Q: The target is the putative Se/S carrier protein-like domain-containing protein from Treponema, and the binder is a nanobody.
Target sequence, possibly one domain of the protein: MNNEYLITFHTHFQALTCMRILEKNGLVKNGSVVIKLIPVPREVSSSCGTAVRLNLKKDIVFDKNYFNEIERDEFFKLGEDGKYIPV
Starting nanobody, numbered straight along the chain: QVQLQESGGGLVQAGGSLRLSCAASGSISNANSLGWYRQAPGKQRELVAVIASRGIEYADSVKGRFTISRDNAKNTVYLQMDSLRPEDTAVYYCNAEFYGDGPEHYWGQGTQVTVSS

Predicted complex (target, then binder):
């Protein structure tokens, strides 16, 4: 099953800050969650920008509340049809 | 593959200025972002300034005092630090971020900046 999420941001500063915080997370360090900076997909936003993509192993549950203290814009999940759905 | 080397750190009195340089061994023209971070003893590494496709951004604590710039011909990134304060004391690291396959980011060794009161 596809277990991919996307986080968008208002600034590049927010995206990088999020990356630096996530890099310290145990699930990222052990490879259970793979993170990558990517360009924001056009279907997600009309403006240019940088997003963080998260690919979670099958057993890992996305916890939106982990990000309460991290400045960002929106969360999306990659749906079975290949489109990002707000979550 | 990119190697980053910082220079220009040192000891300076409060109110003084320093200019940091970050020379790259590989092209940085394709980097998604180029930035400076700093880490004070016992603290987490924090983003200070960044050049990205959307423009230049600064941490609130340094706005108006620090200026990031780049010289593509010299393959170098700079951080001009003015009106320095003791709380700016830290090791400063240059960073380059790339999209695509391979390593996502590269770090320099760091250069020490010490601001005396």
């Amino acid at each position: 099953m596809n277990n991919e999420y996307l986080i968008t941001f208002h600034t590049h500063f927010q995206a990088l800050t999020c990356m630096r915080i996530l890099e310290k997370n145990g699930l990222v360090k052990n490879g259970s969650v793979v993170i990558k900076l990517i360009p924001v997909p056009r279907e997600v936003s009309s403006s240019c920008g940088t997003a963080v993509r998260l690919n979670l192993k099958k057993d890992i549950v996305f916890d939106k509340n982990y990000f309460n203290e991290i400045e960002r814009d929106e969360f999306f999940k990659l749906g079975e049809d290949g489109k990002y759905i707000p979550v | 593959q990119v190697q980053l080397q910082e220079s220009g750190g040192g000891l300076v009195q409060a109110g003084g200025s320093l200019r940091l340089s970050c020379a790259a061994s590989g092209s940085i023209s394709n980097a998604n972002s180029l930035g400076w971070y700093r880490q004070a003893p016992g603290k987490q590494r924090e983003l200070v300034a960044v050049i990205a496709s959307r423009g230049i951004e600064y941490a609130d604590s340094v706005k108006g005092r620090f200026t990031i710039s780049r010289d593509n011909a010299k393959n170098t990134v700079y951080l001009q630090m003015d009106s320095l304060r003791p709380e700016d004391t830290a090791v400063y690291y240059c960073n380059a971020e790339f999209y695509g396959d391979g390593p996502e980011h590269y770090w320099g060794q760091g250069t020490q900046v010490t601001v005396s009161s």
Every structure and every verdict on binding here is computed, not measured. The first trial makes one edit in CDR3, Y to W at position 99. What does that residue do beforehand?

A: Y99 lies against target residues L37, I38 and P39 and hydrogen-bonds to target T50. With W there, predicted binding is reduced, so the parent sequence keeps Y99. The model doesn't settle on a placement for the variant, so no new contacts can be read. The larger W side chain may simply be too big for this spot.

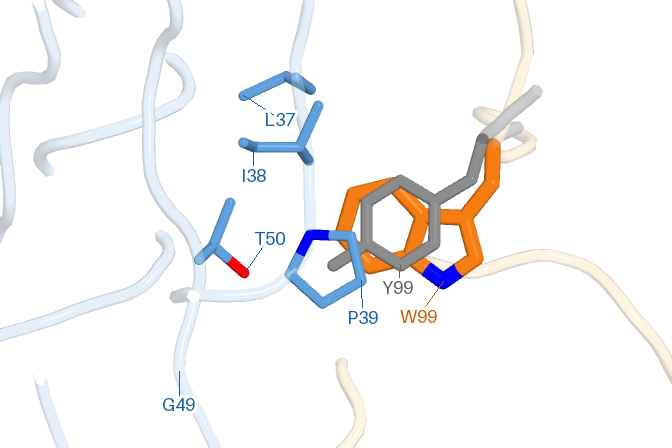
Close-up of Y99W, with the old side chain gray, the new one orange and target residues L37, I38, P39, G49 and T50 blue. The close-ups each come from a single predicted structure, whose polar contacts are dashed; the text follows the consensus of the predictions, so the two can differ.

Q: The next trial pairs two CDR2 edits, A to R at position 52 and R to S at position 54. What is at stake?

A: In the parent sequence, the small A52 sits against target H12, while the R54 side chain hydrogen-bonds to the backbone of target H10. Predicted binding is strongly reduced by the pair, and the variant's pose is too uncertain to interpret. One plausible cause is the bulk and charge of R52 where a small side chain had been, but the trial can't separate that from the loss of R54.

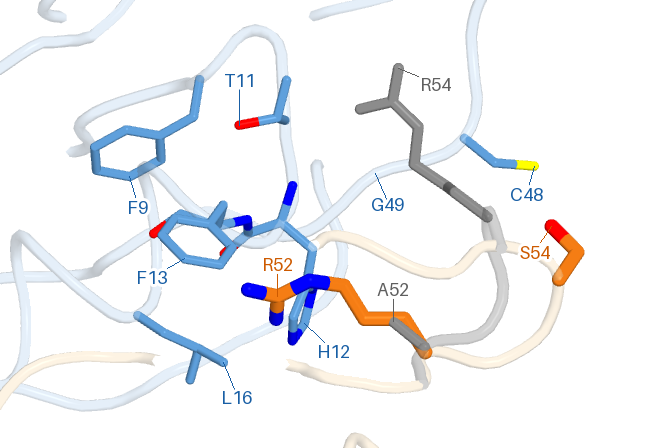
Close-up of A52R and R54S, laid onto the earlier design's pose, near target residues H10's neighbors F9 and T11, and H12, F13, L16, C48 and G49.

Q: Now E to L at position 57 and Y to Q at position 58, also in CDR2?

A: The E57 side chain hydrogen-bonds to the backbone of target H12 and F13 and rests against both residues. Its neighbor Y58 only grazes F13. The calculation strongly disfavors the double edit, again without a trustworthy pose. L57 can't form hydrogen bonds through its side chain, which would fit the result, though the Y58 edit may contribute.

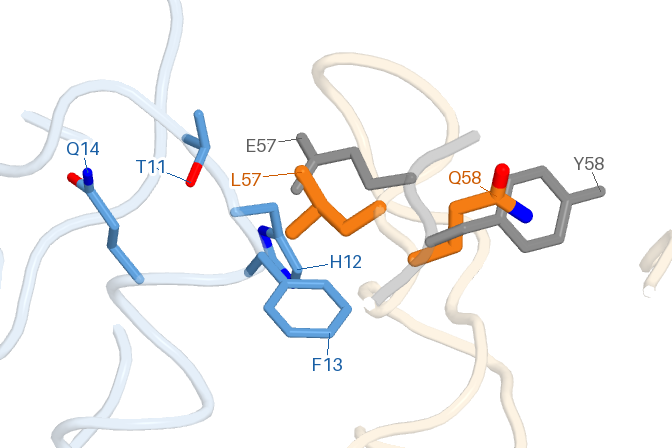
Close-up of E57L and Y58Q, laid onto the earlier design's pose, near target residues T11, H12, F13 and Q14.

Q: What if position 54 goes from R to I while position 58 goes from Y to L?

A: That puts the R54 hydrogen bond to the H10 backbone at risk, along with the slight touch of Y58 on F13. Predicted binding is reduced, less severely than in the previous trial. The new side chains can't be placed reliably. I54 has no polar group to replace the lost hydrogen bond, a likely factor, but the two edits aren't separated.

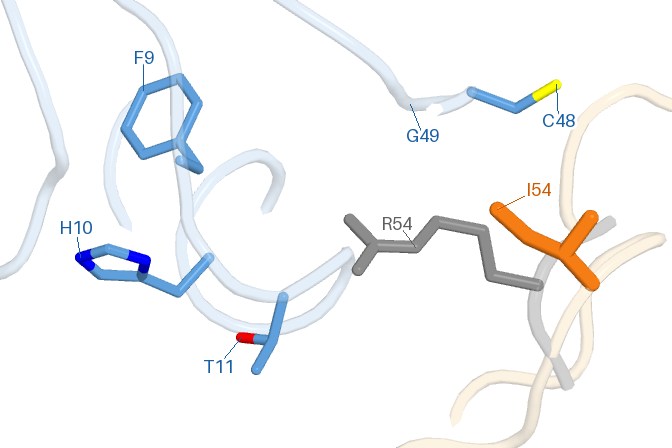
Close-up of R54I, laid onto the earlier design's pose, near target residues F9, H10, T11, C48 and G49.

Q: Consider A to R at position 52 by itself, with R54 left in place.

A: Only the contact between A52 and target H12 is directly altered. Predicted binding is strongly reduced, and no dependable pose emerges. Since this is a single edit, the penalty belongs to R52 itself. The likely reason is a long, charged side chain where the parent sequence has a very small one.

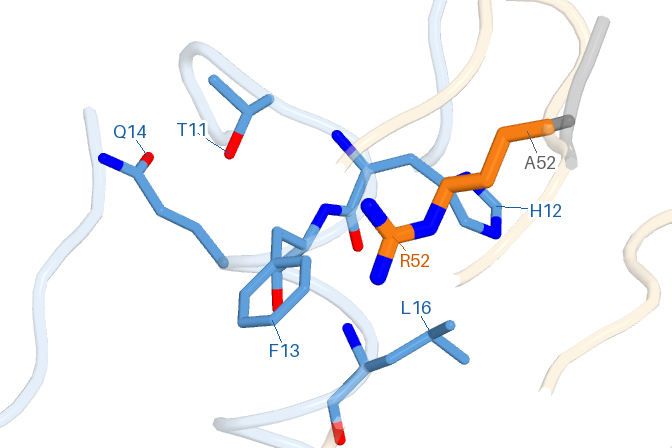
Close-up of A52R, laid onto the earlier design's pose, near target residues T11, H12, F13, Q14 and L16.

Q: And E to K at position 57, also alone?

A: E57 is the residue whose side chain bonds to the backbone of H12 and F13. The calculation disfavors K57 by a large margin, and the model offers no clear view of its contacts. This edit swaps a negative charge for a positive one, and the site seems unable to accept that.

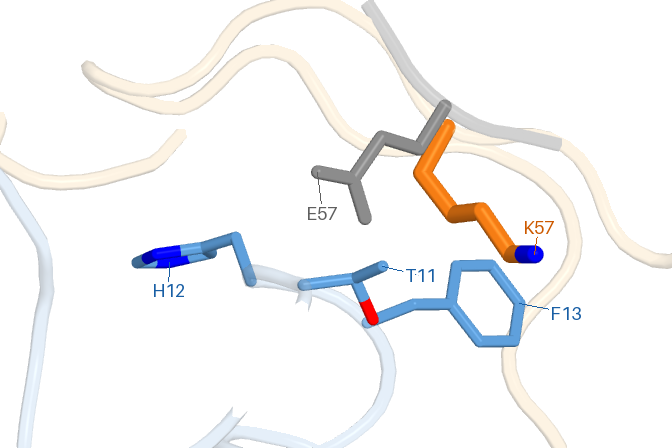
Close-up of E57K, laid onto the earlier design's pose, near target residues T11, H12 and F13.

Q: The following trial joins Y to M at position 58 with Y to V at position 99.

A: Y58 brushes F13; Y99 covers L37, I38 and P39 and bonds to T50. With both replaced, predicted binding falls sharply, and the complex isn't confidently placed. V99 is much smaller than Y and has no aromatic ring, so it probably covers that strand less well. How much M58 adds is unknown.

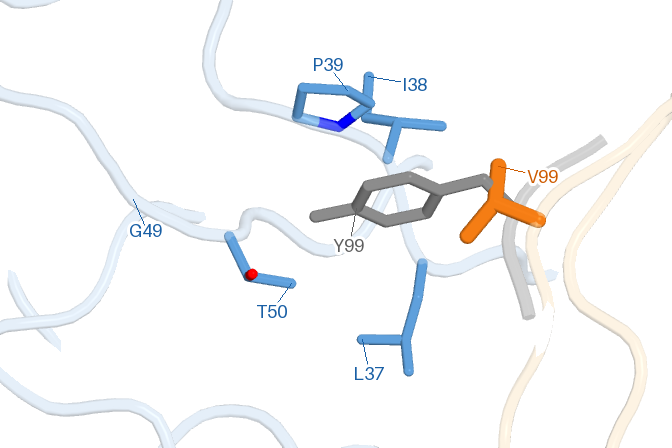
Close-up of Y99V, laid onto the earlier design's pose, near target residues L37, I38, P39, G49 and T50.

Q: What about G to S at position 55, a CDR2 residue with no steady contact to the target?

A: Predicted binding is improved, and S55 is carried into the parent sequence. S55 makes no steady contact either. The visible change is elsewhere: framework residue Q44 now hydrogen-bonds to target K24. The contacts don't show how the edit would cause that, so the reason for the gain stays open.

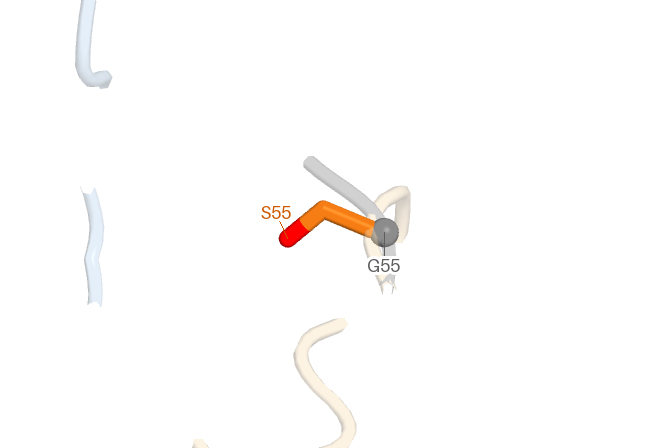
Close-up of G55S, with no target residue near enough to be drawn.

Q: With S55 in place, CDR3 takes two edits: N to T at position 95 and E to V at position 97.

A: N95 only skims target R20. E97 does more, resting against L16 and L37 and forming a salt bridge with R20. Predicted binding is reduced. V97 keeps L16 but loses L37 and the salt bridge, and T95 has no lasting contact. N32 picks up L37 and a hydrogen bond to T50, and V50 reaches H12, while Q44 lets go of K24 and E104 of K36. Losing the negative charge opposite R20 is the likeliest cause, though N95T isn't ruled out.

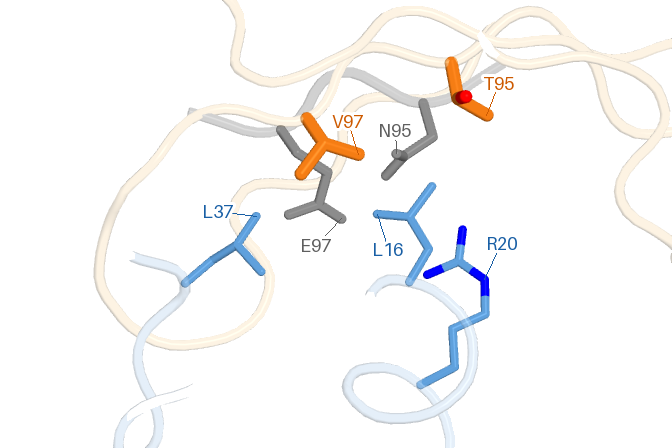
Close-up of N95T and E97V near target residues L16, R20 and L37.

Q: A to R at position 52 returns, this time in the parent sequence with S55. Does the background matter?

A: A52 still sits on H12, as before. Predicted binding is again strongly reduced, with no pose firm enough to read. S55 doesn't rescue the edit, which is consistent with R being too large or too charged for this position.

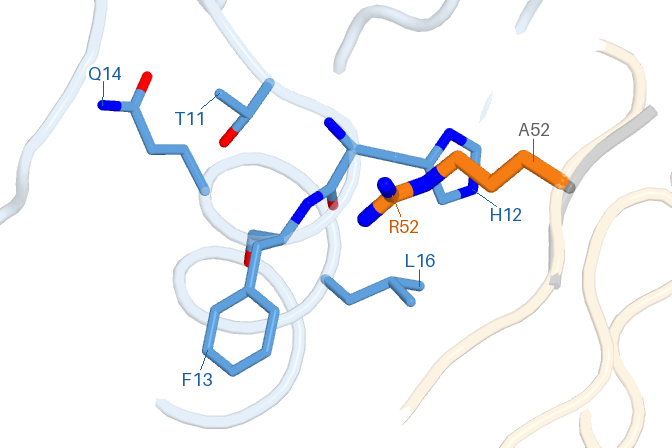
Close-up of A52R, laid onto the earlier design's pose, near target residues T11, H12, F13, Q14 and L16.

Q: Next, E to N at position 57 together with D to S at position 101 in CDR3.

A: E57 holds the H12 and F13 backbone through its side chain, and D101 just touches target K36. The pair is strongly disfavored by the calculation, and its contacts can't be resolved. N57 is polar but shorter and uncharged, so it may not replace E. Removing the D101 charge near K36 could also play a part.

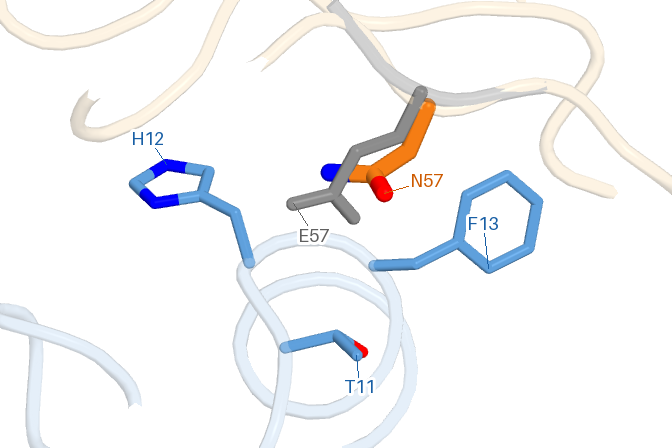
Close-up of E57N, laid onto the earlier design's pose, near target residues T11, H12 and F13.

Q: Position 97 is edited alone now, from E to Y.

A: The edit removes the salt bridge to R20 and puts an aromatic side chain beside L16 and L37. Predicted binding is strongly reduced, and the model is unsure how the variant sits. The missing negative charge opposite R20 is the simplest explanation.

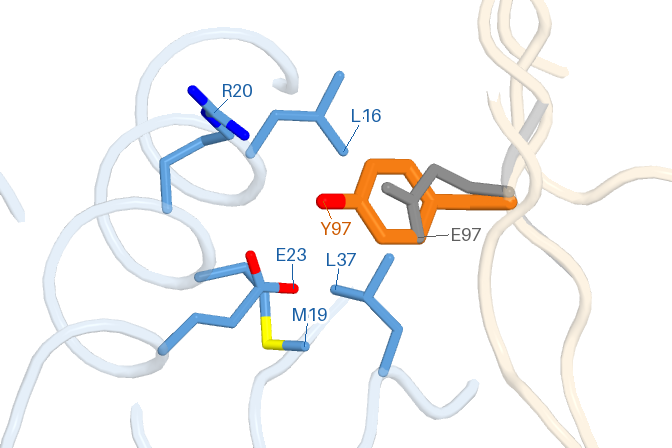
Close-up of E97Y near target residues L16, M19, R20, E23 and L37.

Q: Y to F at position 99 removes only a hydroxyl group. How does it fare?

A: The hydroxyl is what lets the Y99 side chain hydrogen-bond to T50. Predicted binding is essentially unchanged, so the parent sequence keeps Y99. F99 still lies on L37, I38 and P39, and N32 now bonds to T50 instead. The aromatic ring seems to matter more here than the hydroxyl.

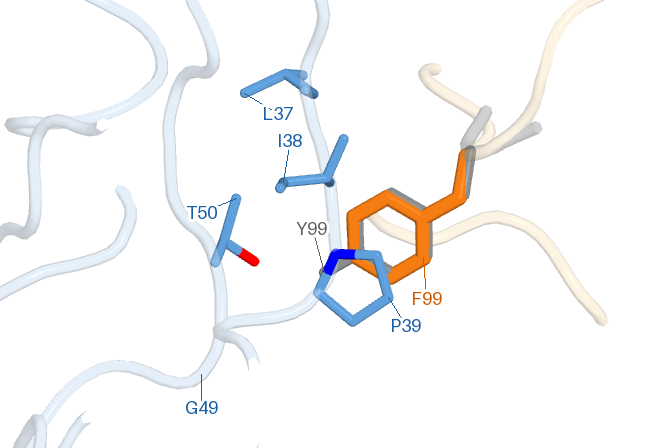
Close-up of Y99F near target residues L37, I38, P39, G49 and T50.

Q: Two separate loops change in the next trial: N to V at position 32 in CDR1, and H to Q at position 105 in CDR3.

A: Both old residues are marginal. N32 lightly touches H12, L37 and T50, and H105 does the same with R20 and E23. Predicted binding is improved, and V32 and Q105 both join the parent sequence. V32 still makes only light contact, with H12 and T50, whereas Q105 gains a hydrogen bond to E23. That bond may help, but the trial doesn't show which edit earns the gain.

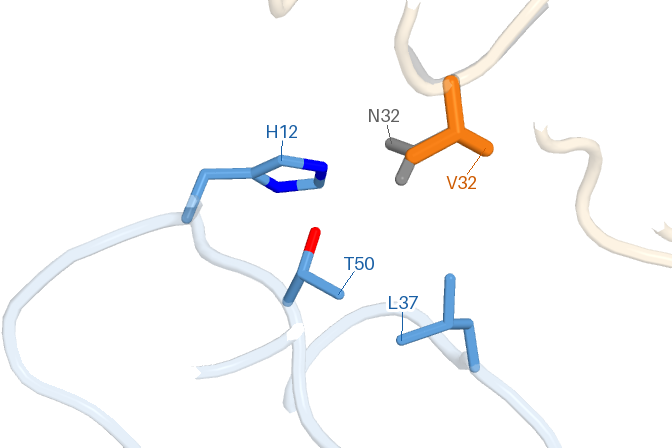
Close-up of N32V near target residues H12, L37 and T50.

Q: In this new background, E to Y at position 97 is tried again.

A: E97 still pairs with R20 and rests on L16 and L37. Predicted binding is strongly reduced once more. This time the contacts are readable: Y97 lies on M19 and L37, and Q105 forms a hydrogen bond to R20. That bond evidently doesn't make up for the lost salt bridge.

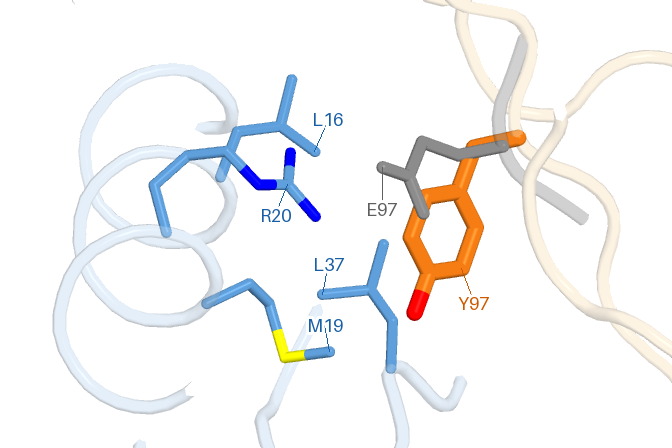
Close-up of E97Y near target residues L16, M19, R20 and L37.

Q: Then S to L at position 33 in CDR1, with I to T at position 56 in CDR2.

A: S33 rests against H12 and hydrogen-bonds to it; I56 has no steady target contact. Predicted binding is improved, and L33 and T56 enter the parent sequence. L33 gives up the hydrogen bond but covers both H12 and L16. T56 still touches nothing steadily. Nearby, V50 now reaches F13, and E57 trades its packing on F13 for T11 and adds a hydrogen bond to H12. Greater nonpolar cover from L33 is a reasonable explanation, although I56T was never tested apart from it.

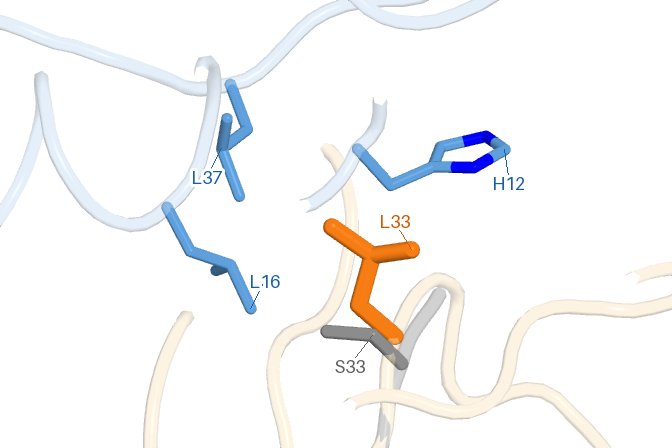
Close-up of S33L near target residues H12, L16 and L37.

Q: Does E to Y at position 97 behave differently now that L33 is present?

A: The residue being replaced has the same role, a salt bridge to R20 plus packing on L16 and L37. Predicted binding is still strongly reduced. Yet Y97 looks well engaged, lying on L16, M19, R20 and L37 and hydrogen-bonding to R20 and E23. Q105 also bonds to R20, and E57 regains F13. Apparently, these contacts don't replace a negative charge facing R20.

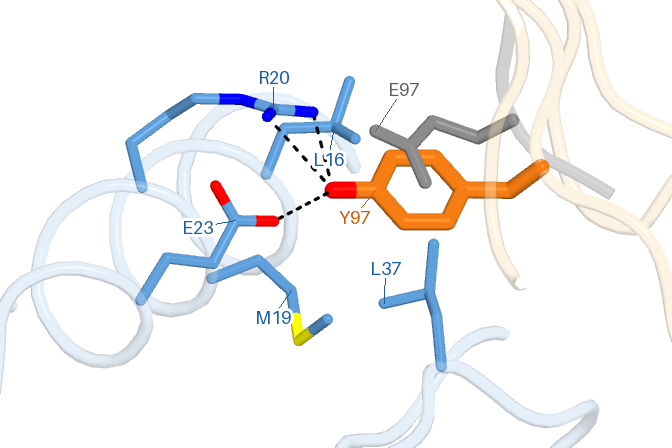
Close-up of E97Y near target residues L16, M19, R20, E23 and L37.

Q: What if that same edit is joined by L to I at position 33?

A: L33 covers H12 and L16, and E97 is as before. The pair is strongly disfavored by the calculation. I33 keeps both of L33's contacts, but Y97 touches only M19 and L37, and framework residue W107 loses R20, while E57 packs on F13 again. The lost charge at position 97 again fits the drop; the effect of I33 alone can't be told.

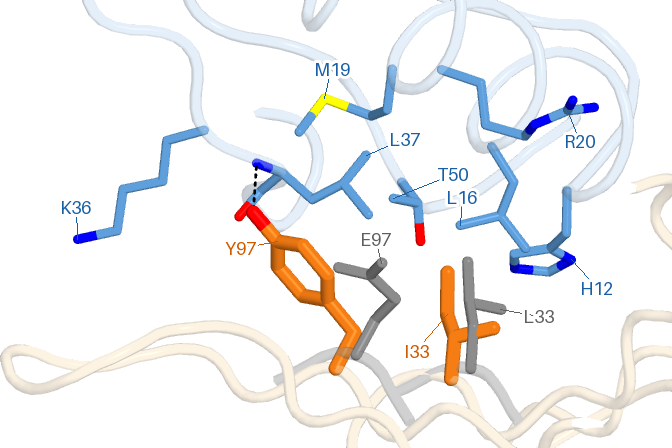
Close-up of L33I and E97Y near target residues H12, L16, M19, R20, K36, L37 and T50.

Q: Which design stands as the overall best?

A: It is the parent sequence carrying V32, L33, S55, T56 and Q105. Its predicted binding is far better than the starting nanobody's, and its modelled interface is held with moderate confidence.
Best design: QVQLQESGGGLVQAGGSLRLSCAASGSISNAVLLGWYRQAPGKQRELVAVIASRSTEYADSVKGRFTISRDNAKNTVYLQMDSLRPEDTAVYYCNAEFYGDGPEQYWGQGTQVTVSS

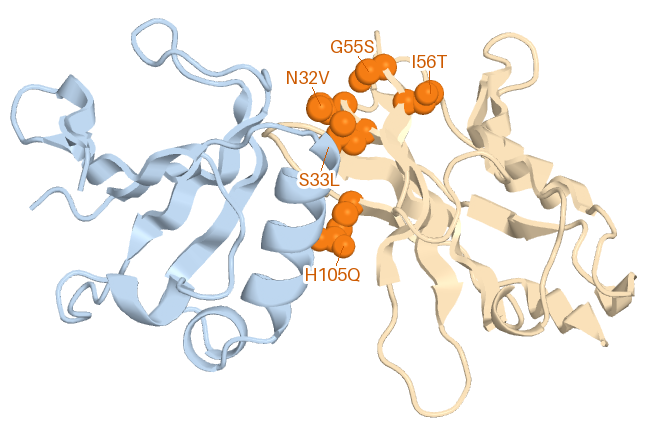
The whole final complex, with the target pale blue, the binder pale orange and the side chains that differ from the start shown as orange spheres.

Q: So what does this target want from a binder?

A: The predictions favor a negative charge at position 97, facing target R20. Y fails there in every background tried, even when it makes new contacts, and V also does worse, though alongside N95T. Position 57 favors E, which reaches the backbone of H12 and F13: K fails alone, and L and N fail in pairs.

Position 99 favors an aromatic side chain of moderate size over L37, I38 and P39. Y and F are predicted to be about equal, W is worse, and V does badly in a pair. Position 52 favors something small against H12, and R should be avoided. Keeping R54 looks prudent, but its replacements were only tested with other edits.

At position 33, a nonpolar side chain spanning H12 and L16 looks useful, and at position 105 a polar Q near E23 does too, though each arrived with a partner edit. S55 is favored on its own, for reasons the contacts don't reveal. Around these, the untested framework residues L47, on F13 and L16, and Y37 and W107, on R20, complete the modelled interface and are sensible to leave alone.